Biochemist: The target is immunity protein 27 of a Sphingomonadales polymorphic toxin system: MMDPLLPHEIELTGKWIALDGDVQGDAVCERIDYLTEILDVVQDHPQAGGWRRLFRDPADGRYWELTYPQAELHAGGPPALRWISDDEMKQEYGFSG

The starting binder is a nanobody, numbered sequentially rather than by an antibody scheme: QVQLVESGGGLVQAGGSLRLSCAASGSVSSINIMGWYRQAPGKERELVAAILINASGTYYADSVKGRFTISRDNAKNTVYLQMNSLKPEDTAVYYCAAIVGAGSYRYWGQGTQVTVSS

Modelled complex:
């Protein structure tokens, strides 16, 4: 069983690593994959659609955003999962819980 | 495991059109993103377009915006790349890619050659 999100964590950033002429997600990518299966999907971003997706951690009620921060360089990978403050959530998603 | 089979490449004159297809088979239920990369001789492979499988969303590289359209047929586990107004600079091997989960694995097809003559 992979670890749940810890109280002090604020960002998980996956990387693709080169392996024998191919690429593979690192351990952080695998953990993000696991976490997105257990977190509650809330909604997609109003402008970016599913490329930015809001989740809620049912264990402690924190909100997290799945993004693809290297999309500008490589478009479509690897993922990141970051905690999102109430202020930013309202600004970006118009969501008030 | 996921297998990807590309088709639709070929030789075309500048200004012409081609439509690429990529059919996925195997463990397809875990695929969340499919897309097209290309690699010209002496260059690194670059992403051209991507589409979300289980949500709304597409992405296009700036060099192809307005000319290329990515689409999907989930019933056939197939994505398409409609390439219009082709330029010699679009000449490359085009690879289909499938991304599993949130990005933990990426699978490649064999590639299909697109050659645009001036």
């Amino acid at each position: 069983m992979m670890d749940p999100l810890l109280p002090h964590e604020i960002e998980l950033t996956g990387k693709w690593i080169a392996l024998d002429g191919d690429v593979q997600g690192d351990a952080v990518c695998e953990r993000i994959d696991y976490l997105t299966e257990i977190l509650d999907v809330v909604q997609d971003h109003p402008q970016a659609g599913g490329w930015r997706r809001l989740f809620r951690d049912p264990a402690d009620g924190r909100y997290w955003e799945l993004t693809y921060p290297q999309a500008e360089l490589h478009a479509g990978g690897p993922p990141a999962l970051r905690w999102i403050s109430d202020d930013e959530m309202k600004q970006e998603y118009g969501f008030s819980g | 495991q996921v297998q990807l089979v590309e088709s639709g490449g070929g030789l075309v004159q500048a200004g012409g059109s081609l439509r690429l297809s990529c059919a996925a088979s195997g463990s397809v239920s875990s695929i969340n993103i499919m897309g097209w990369y290309r690699q010209a001789p002496g260059k690194e492979r670059e992403l051209v377009a991507a589409i979300l499988i289980n949500a709304s969303g597409t992405y296009y590289a700036d060099s192809v915006k307005g000319r290329f359209t990515i689409s999907r047929d989930n019933a056939k586990n197939t994505v398409y790349l409609q390439m219009n107004s082709l330029k010699p600079e679009d000449t490359a091997v085009y690879y289909c890619a499938a991304i599993v989960g949130a990005g933990s694995y990426r699978y490649w097809g064999q590639g299909t050659q697109v050659t645009v003559s001036s």

Where do they meet?

Structural biologist: The binder's CDR1 and CDR2 loops gather around target Trp51, while CDR3 reaches target Trp16 on a strand and Asp33 on a helix. All structures and binding effects here are computed predictions, not measurements.

Biochemist: Binder Gly57, in CDR2, grazes target Trp51. With Gly57Phe, which way would binding move?

Structural biologist: Downward, the prediction says, so we keep the starting design. No reliable pose emerges to explain why.

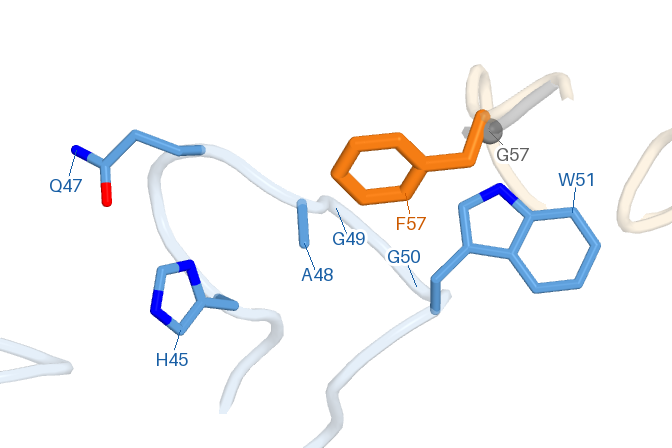
Gly57Phe overlaid on the earlier pose, with the old residue gray, the new orange, and target residues, including Ala48 and Trp51, blue. Here and below, any dashes link polar atoms that lie close in one sampled model; the discussion ignores those that don't recur across predictions.

Biochemist: Binder Leu52 rests on target Gly50 and Trp51, and binder Ser104 hydrogen-bonds to target Gly25 and Asp33. Does Leu52Arg + Ser104Gly damage the interface?

Structural biologist: Yes, predicted binding suffers, and the placement becomes uncertain. Losing either leucine's packing or serine's hydroxyl could be responsible.

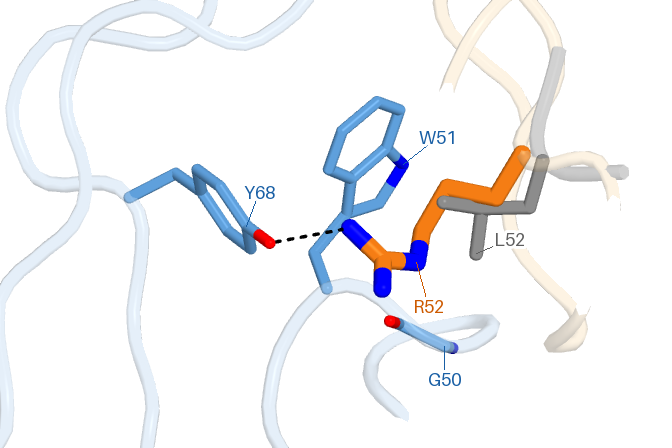
Leu52Arg beside target Gly50, Trp51 and Tyr68.

Biochemist: Gly57Glu + Ser104Tyr replaces that same glycine and serine. Does it retain less affinity than the start?

Structural biologist: Yes, it is predicted to retain less, with no dependable pose. Tyrosine may be too bulky beside target Asp33, but the glutamate could also be at fault.

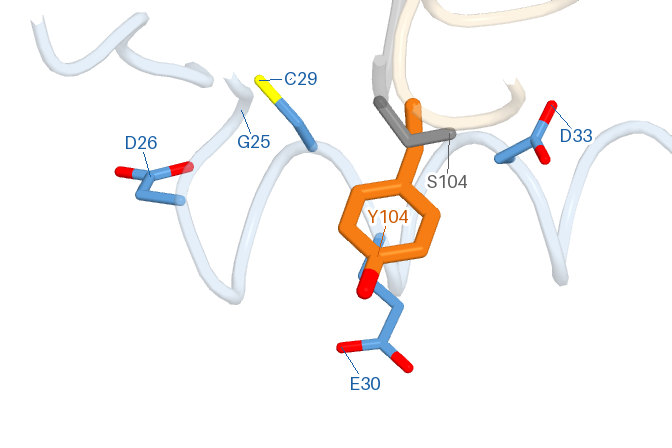
Ser104Tyr near target Gly25, Cys29 and Asp33.

Biochemist: Binder Arg106, in CDR3, lies against target Trp16. Where would Arg106Ile take binding?

Structural biologist: Upward in the model, making this the best design so far. Ile106 packs against target Trp16 and Gln24; a branched hydrocarbon probably suits the indole ring better than a flexible, charged chain. Binder Ala102 also gains contacts with target Leu66 and Tyr68, and binder Tyr59 with target Ala71.

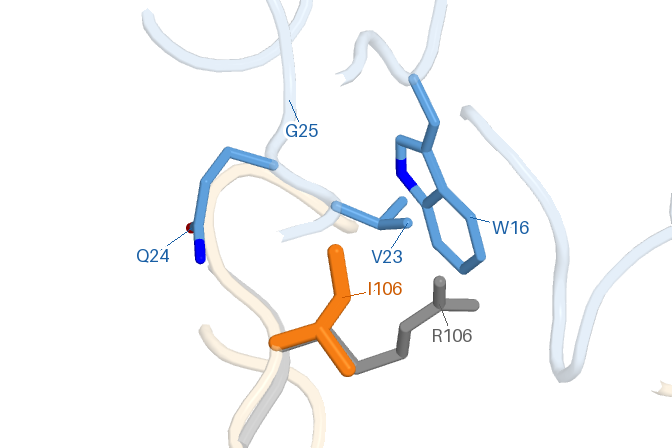
Arg106Ile beside target Trp16 and Gln24.

Biochemist: Next door, binder Tyr105 leans on target Gln24. Does adding Tyr105Phe harm the interface?

Structural biologist: No, predicted binding holds, though the change isn't kept. Phenylalanine makes the same contact, suggesting the hydroxyl contributes little. Elsewhere, binder Tyr37 loses its hydrogen bond to target Ala75.

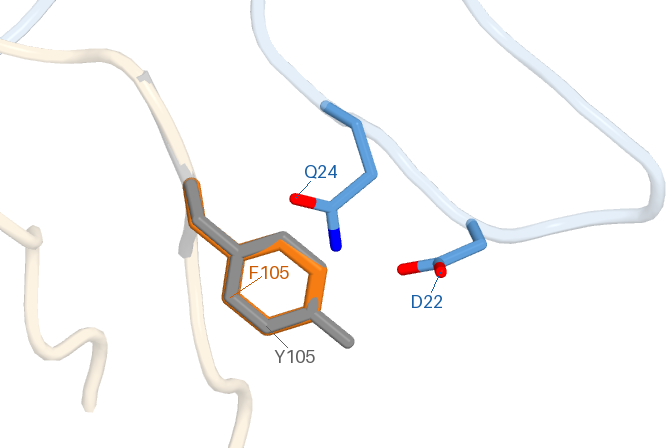
Tyr105Phe near target Asp22 and Gln24.

Biochemist: Binder Ile33, in CDR1, touches target Trp51 and Tyr68, and binder Thr58's backbone hydrogen-bonds to that tryptophan. Does Ile33Trp + Thr58Met lower affinity?

Structural biologist: No, expected affinity is about the same, and neither change is kept. Trp33 spans target Trp16, Trp51, Gly76 and Gly77, while Met58 only brushes Trp51. Losses elsewhere, including framework contacts with target Ala75, may offset the wider reach.

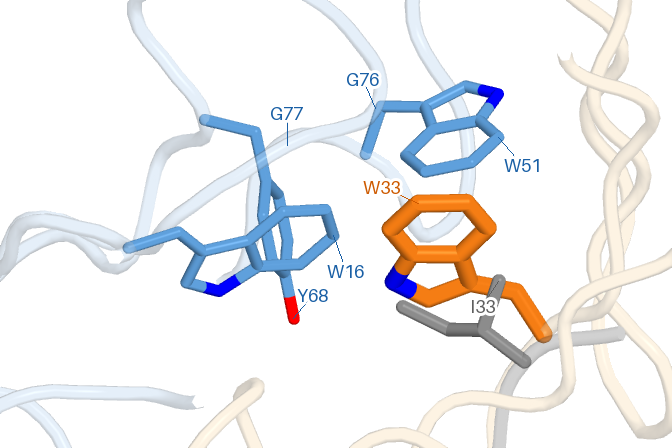
Ile33Trp among target Trp16, Trp51, Tyr68, Gly76 and Gly77.

Biochemist: Suppose the best design so far acquires Leu52Glu, replacing the leucine on target Gly50 and Trp51. Which way does binding go?

Structural biologist: Sharply downward in the prediction, with no trustworthy pose. A carboxylate is costly to strip of water, and since the arginine-containing design also fares worse, this patch probably prefers a nonpolar partner.

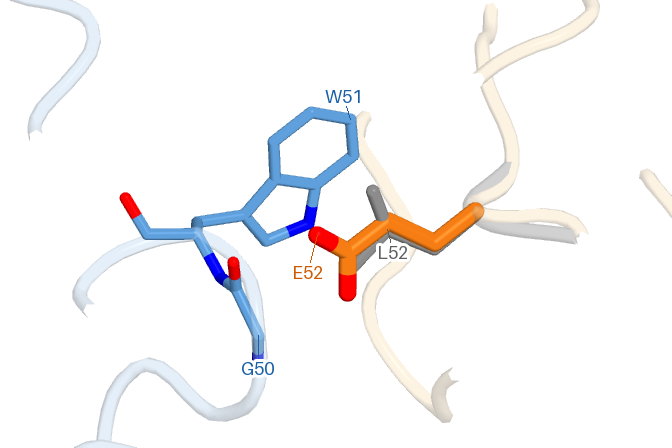
Leu52Glu overlaid on the earlier pose, beside target Gly50 and Trp51.

Biochemist: With Ile106 in place, binder Gly57 still just skims target Trp51. Does Gly57Phe hurt in this setting?

Structural biologist: Yes, modelled binding suffers badly, and the binder finds no convincing placement. Perhaps the loop, with its present neighbors, needs glycine's flexibility or lacks room for a ring.

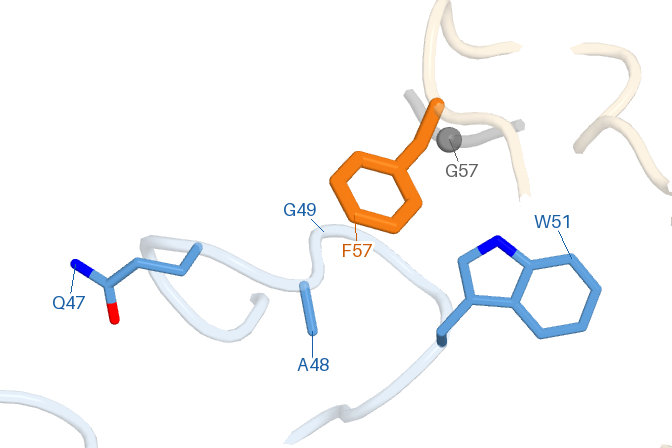
Gly57Phe near target Gln47, Ala48, Gly49 and Trp51.

Biochemist: Does Ile33Trp alone, replacing the isoleucine against target Trp51 and Tyr68, leave less affinity?

Structural biologist: No, predicted affinity is roughly unchanged, so isoleucine stays. The new ring contacts target Trp16, Trp51 and Gly77. Binder Asn32 gains a hydrogen bond to target Tyr68 while binder Tyr37 loses its bond to target Ala75, apparently an even trade overall.

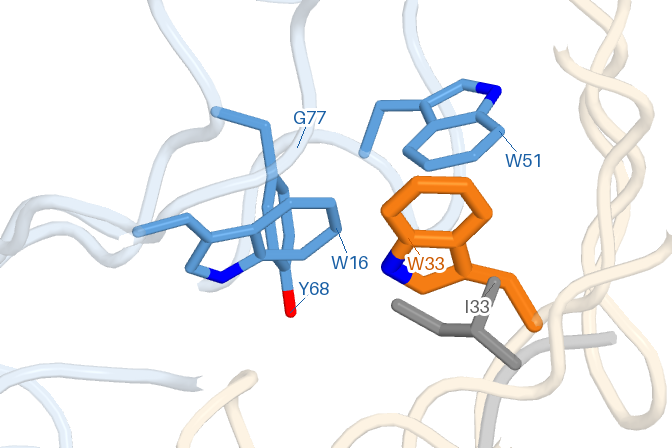
Ile33Trp among target Trp16, Trp51, Tyr68 and Gly77.

Biochemist: Binder Gly103's backbone hydrogen-bonds to target Trp16 and Asp33, and binder Gly57 borders target Trp51. Where would Gly57Arg + Gly103Leu send binding?

Structural biologist: Far downward, by prediction, leaving no reliable pose. Either new side chain could crowd a close backbone approach; their effects can't be separated.

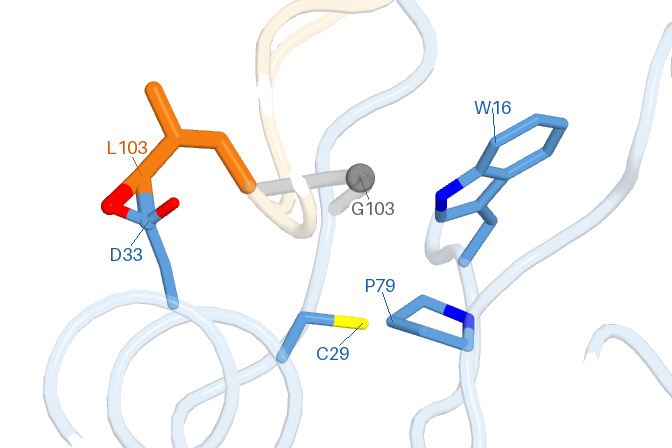
Gly103Leu near target Trp16, Cys29, Asp33 and Pro79.

Biochemist: Binder Tyr59 sits against target Ala71 and Glu72. Does Gly57Phe + Tyr59Arg, which also replaces the glycine by target Trp51, damage the interface?

Structural biologist: No, it is expected to benefit binding, and becomes the best design so far. The pose shifts. Phe57 covers target Ala48 and Gly49, and its backbone hydrogen-bonds to Trp51. Arg59 lies against target Trp51, Tyr68 and Gln70, bonding to Tyr68's backbone. Binder Tyr37 and Trp108 now reach target Trp16, although earlier hydrogen bonds from binder Tyr37, Ser56 and Thr58 disappear.

Arginine's flat, positive end suits aromatic rings and may encourage a pose that accommodates phenylalanine. Without Tyr59Arg alone, however, the credit belongs to the pair.

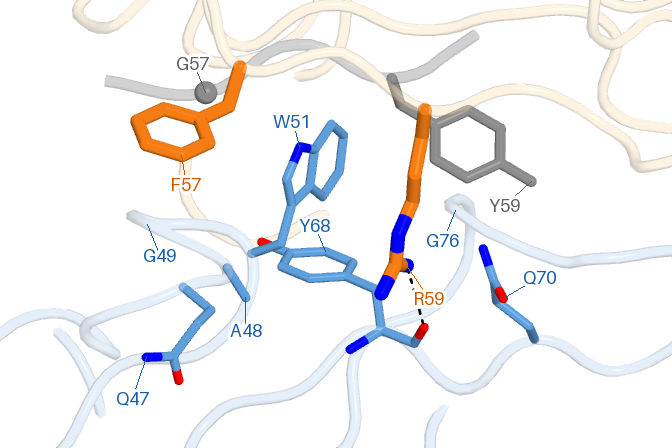
Gly57Phe + Tyr59Arg among target Ala48, Gly49, Trp51, Tyr68 and Gln70.

Biochemist: Binder Ile51, in CDR2, has only a glancing contact with target Trp51. Does adding Ile51Phe leave less affinity?

Structural biologist: No, it is predicted to hold more, and we carry it forward. Phe51 hardly touches the target either, so its contacts don't explain the gain. The effect may be indirect: binder Leu47 gains a backbone hydrogen bond with target Ala75, while binder Arg59 leaves target Gln70.

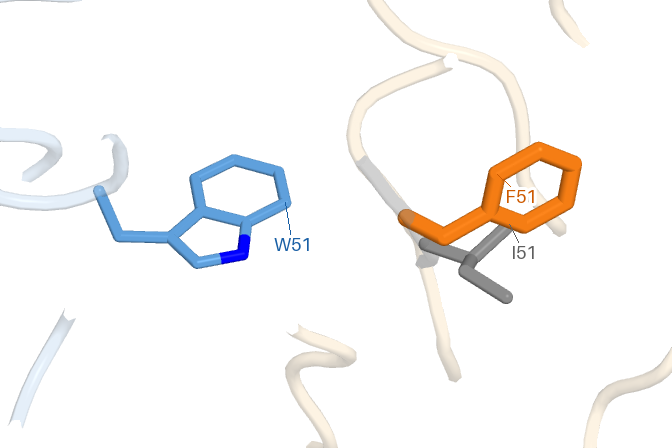
Ile51Phe near target Trp51.

Biochemist: Binder Phe57 contacts target Ala48, Gly49 and Trp51, while binder Gly103 now only grazes target Gly25, Cys29 and Asp33. How would binding move with Phe57Arg + Gly103Asn?

Structural biologist: Steeply downward in the model, without a credible pose. Lost ring packing, lost glycine flexibility or both could account for it.

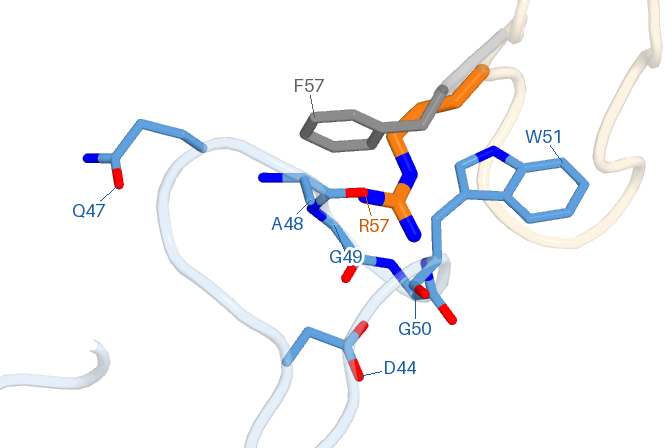
Phe57Arg overlaid on the earlier pose, near target Asp44, Ala48, Gly49 and Trp51.

Biochemist: Does Phe57Met, replacing the ring over target Ala48 and Gly49, impair the interface?

Structural biologist: Yes, predicted binding suffers greatly. Methionine touches both residues and target Trp51, but the backbone hydrogen bond goes, as does binder Leu47's packing against target Gly76. Hydrophobicity alone seems insufficient; a flat ring may fit this loop better.

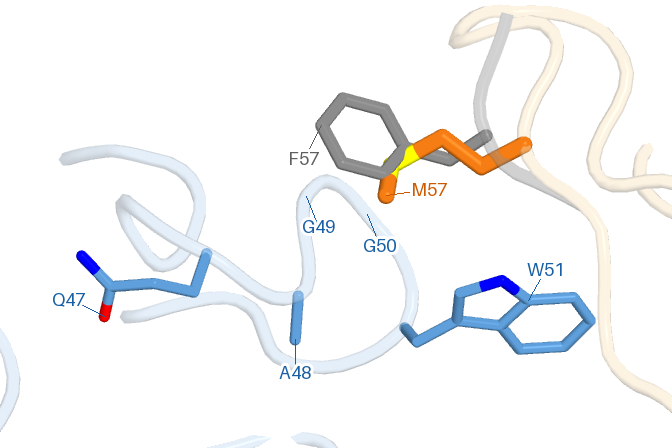
Phe57Met beside target Ala48, Gly49 and Trp51.

Biochemist: Binder Ile33 still nestles against target Trp51 and Tyr68. Does Ile33Phe retain less affinity than the best design so far?

Structural biologist: Yes, far less is predicted, and the placement is unresolved. Size alone is a poor explanation, since tryptophan is tolerated in the earlier pose. The shifted interface may be less accommodating.

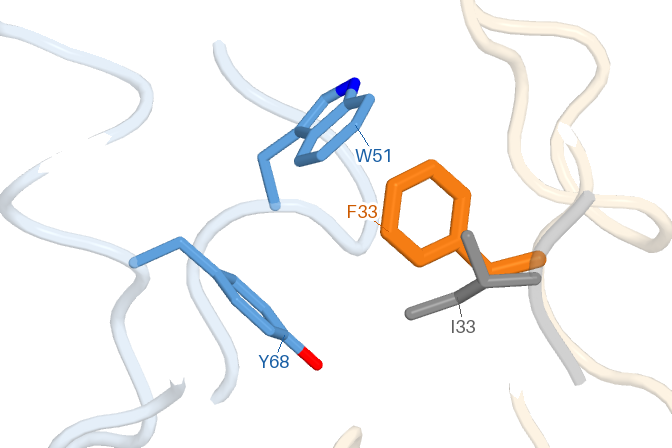
Ile33Phe beside target Trp51 and Tyr68.

Biochemist: Binder Ile106 packs against target Trp16 and Gln24, with a backbone hydrogen bond to the latter. Which direction would Ile106Asn take binding?

Structural biologist: A long way down, the model suggests. Asparagine keeps that bond and the Trp16 contact but loses the Gln24 packing, and binder Leu47 and Phe57 also lose contacts. A small polar amide probably covers this surface poorly.

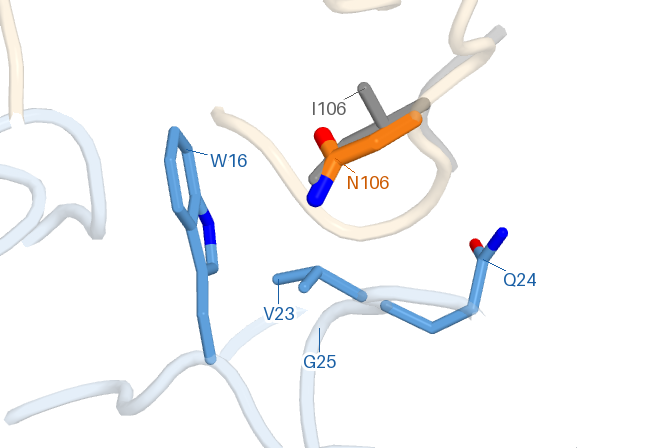
Ile106Asn beside target Trp16, Val23 and Gln24.

Biochemist: Returning to the ring on target Ala48 and Gly49, does Phe57Gln weaken the interface?

Structural biologist: Yes, computed binding falls, though less than with methionine, so phenylalanine stays. Glutamine touches target Gly49 but gives up the Ala48 packing and the bond to Trp51. A new hydrogen bond to target Gly50's backbone may partly compensate.

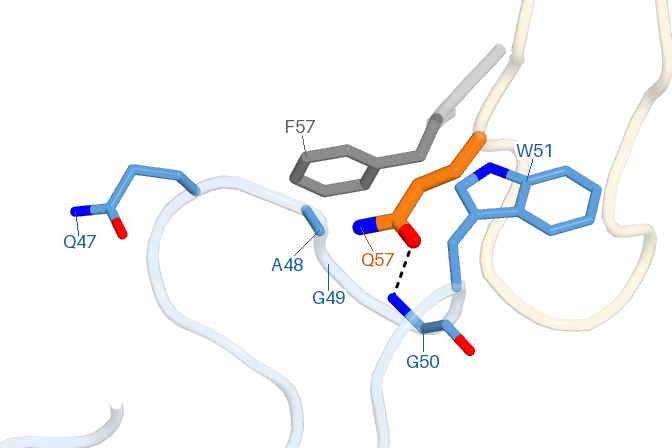
Phe57Gln near target Ala48, Gly49, Gly50 and Trp51.

Biochemist: Which design comes out best overall?

Structural biologist: Ile51Phe + Gly57Phe + Tyr59Arg + Arg106Ile, which has a confidently modelled interface and far better predicted binding than the start: QVQLVESGGGLVQAGGSLRLSCAASGSVSSINIMGWYRQAPGKERELVAAFLINASFTRYADSVKGRFTISRDNAKNTVYLQMNSLKPEDTAVYYCAAIVGAGSYIYWGQGTQVTVSS

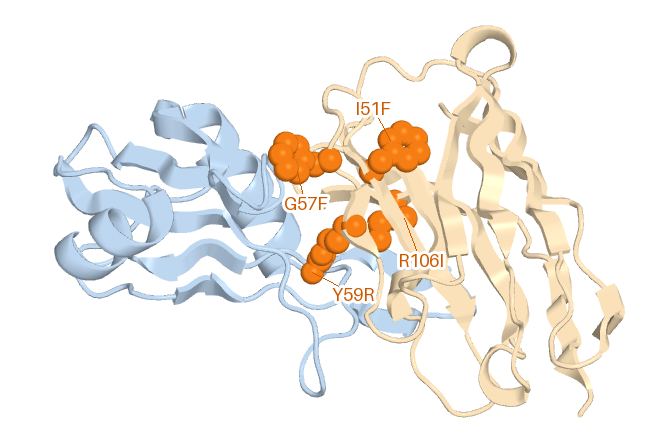
The final complex, with the target pale blue, the binder pale orange and the changed side chains as orange spheres.

Biochemist: So what does this target want from a binder?

Structural biologist: The predictions favor covering its Trp16 and Trp51. Around target Trp16, that means a nonpolar residue like binder Ile106, supported by Ile99, Tyr37 and Trp108. Around target Trp51, they favor the binder's aliphatic Ile33 and Leu52, with aromatic Phe57 over the neighboring loop and Arg59 reaching target Tyr68. Binder Phe51 seems to help indirectly, while Ala102's backbone and Ser104's hydroxyl supply hydrogen bonds to target Asp33.

On the binder, the predictions argue against charge at position 52, a small polar residue at 106, and Phe57 without Arg59. Once that pair is present, they disfavor replacing its ring or putting phenylalanine at 33. Keeping Gly103 and Ser104 also looks prudent, though that evidence comes only from combined changes.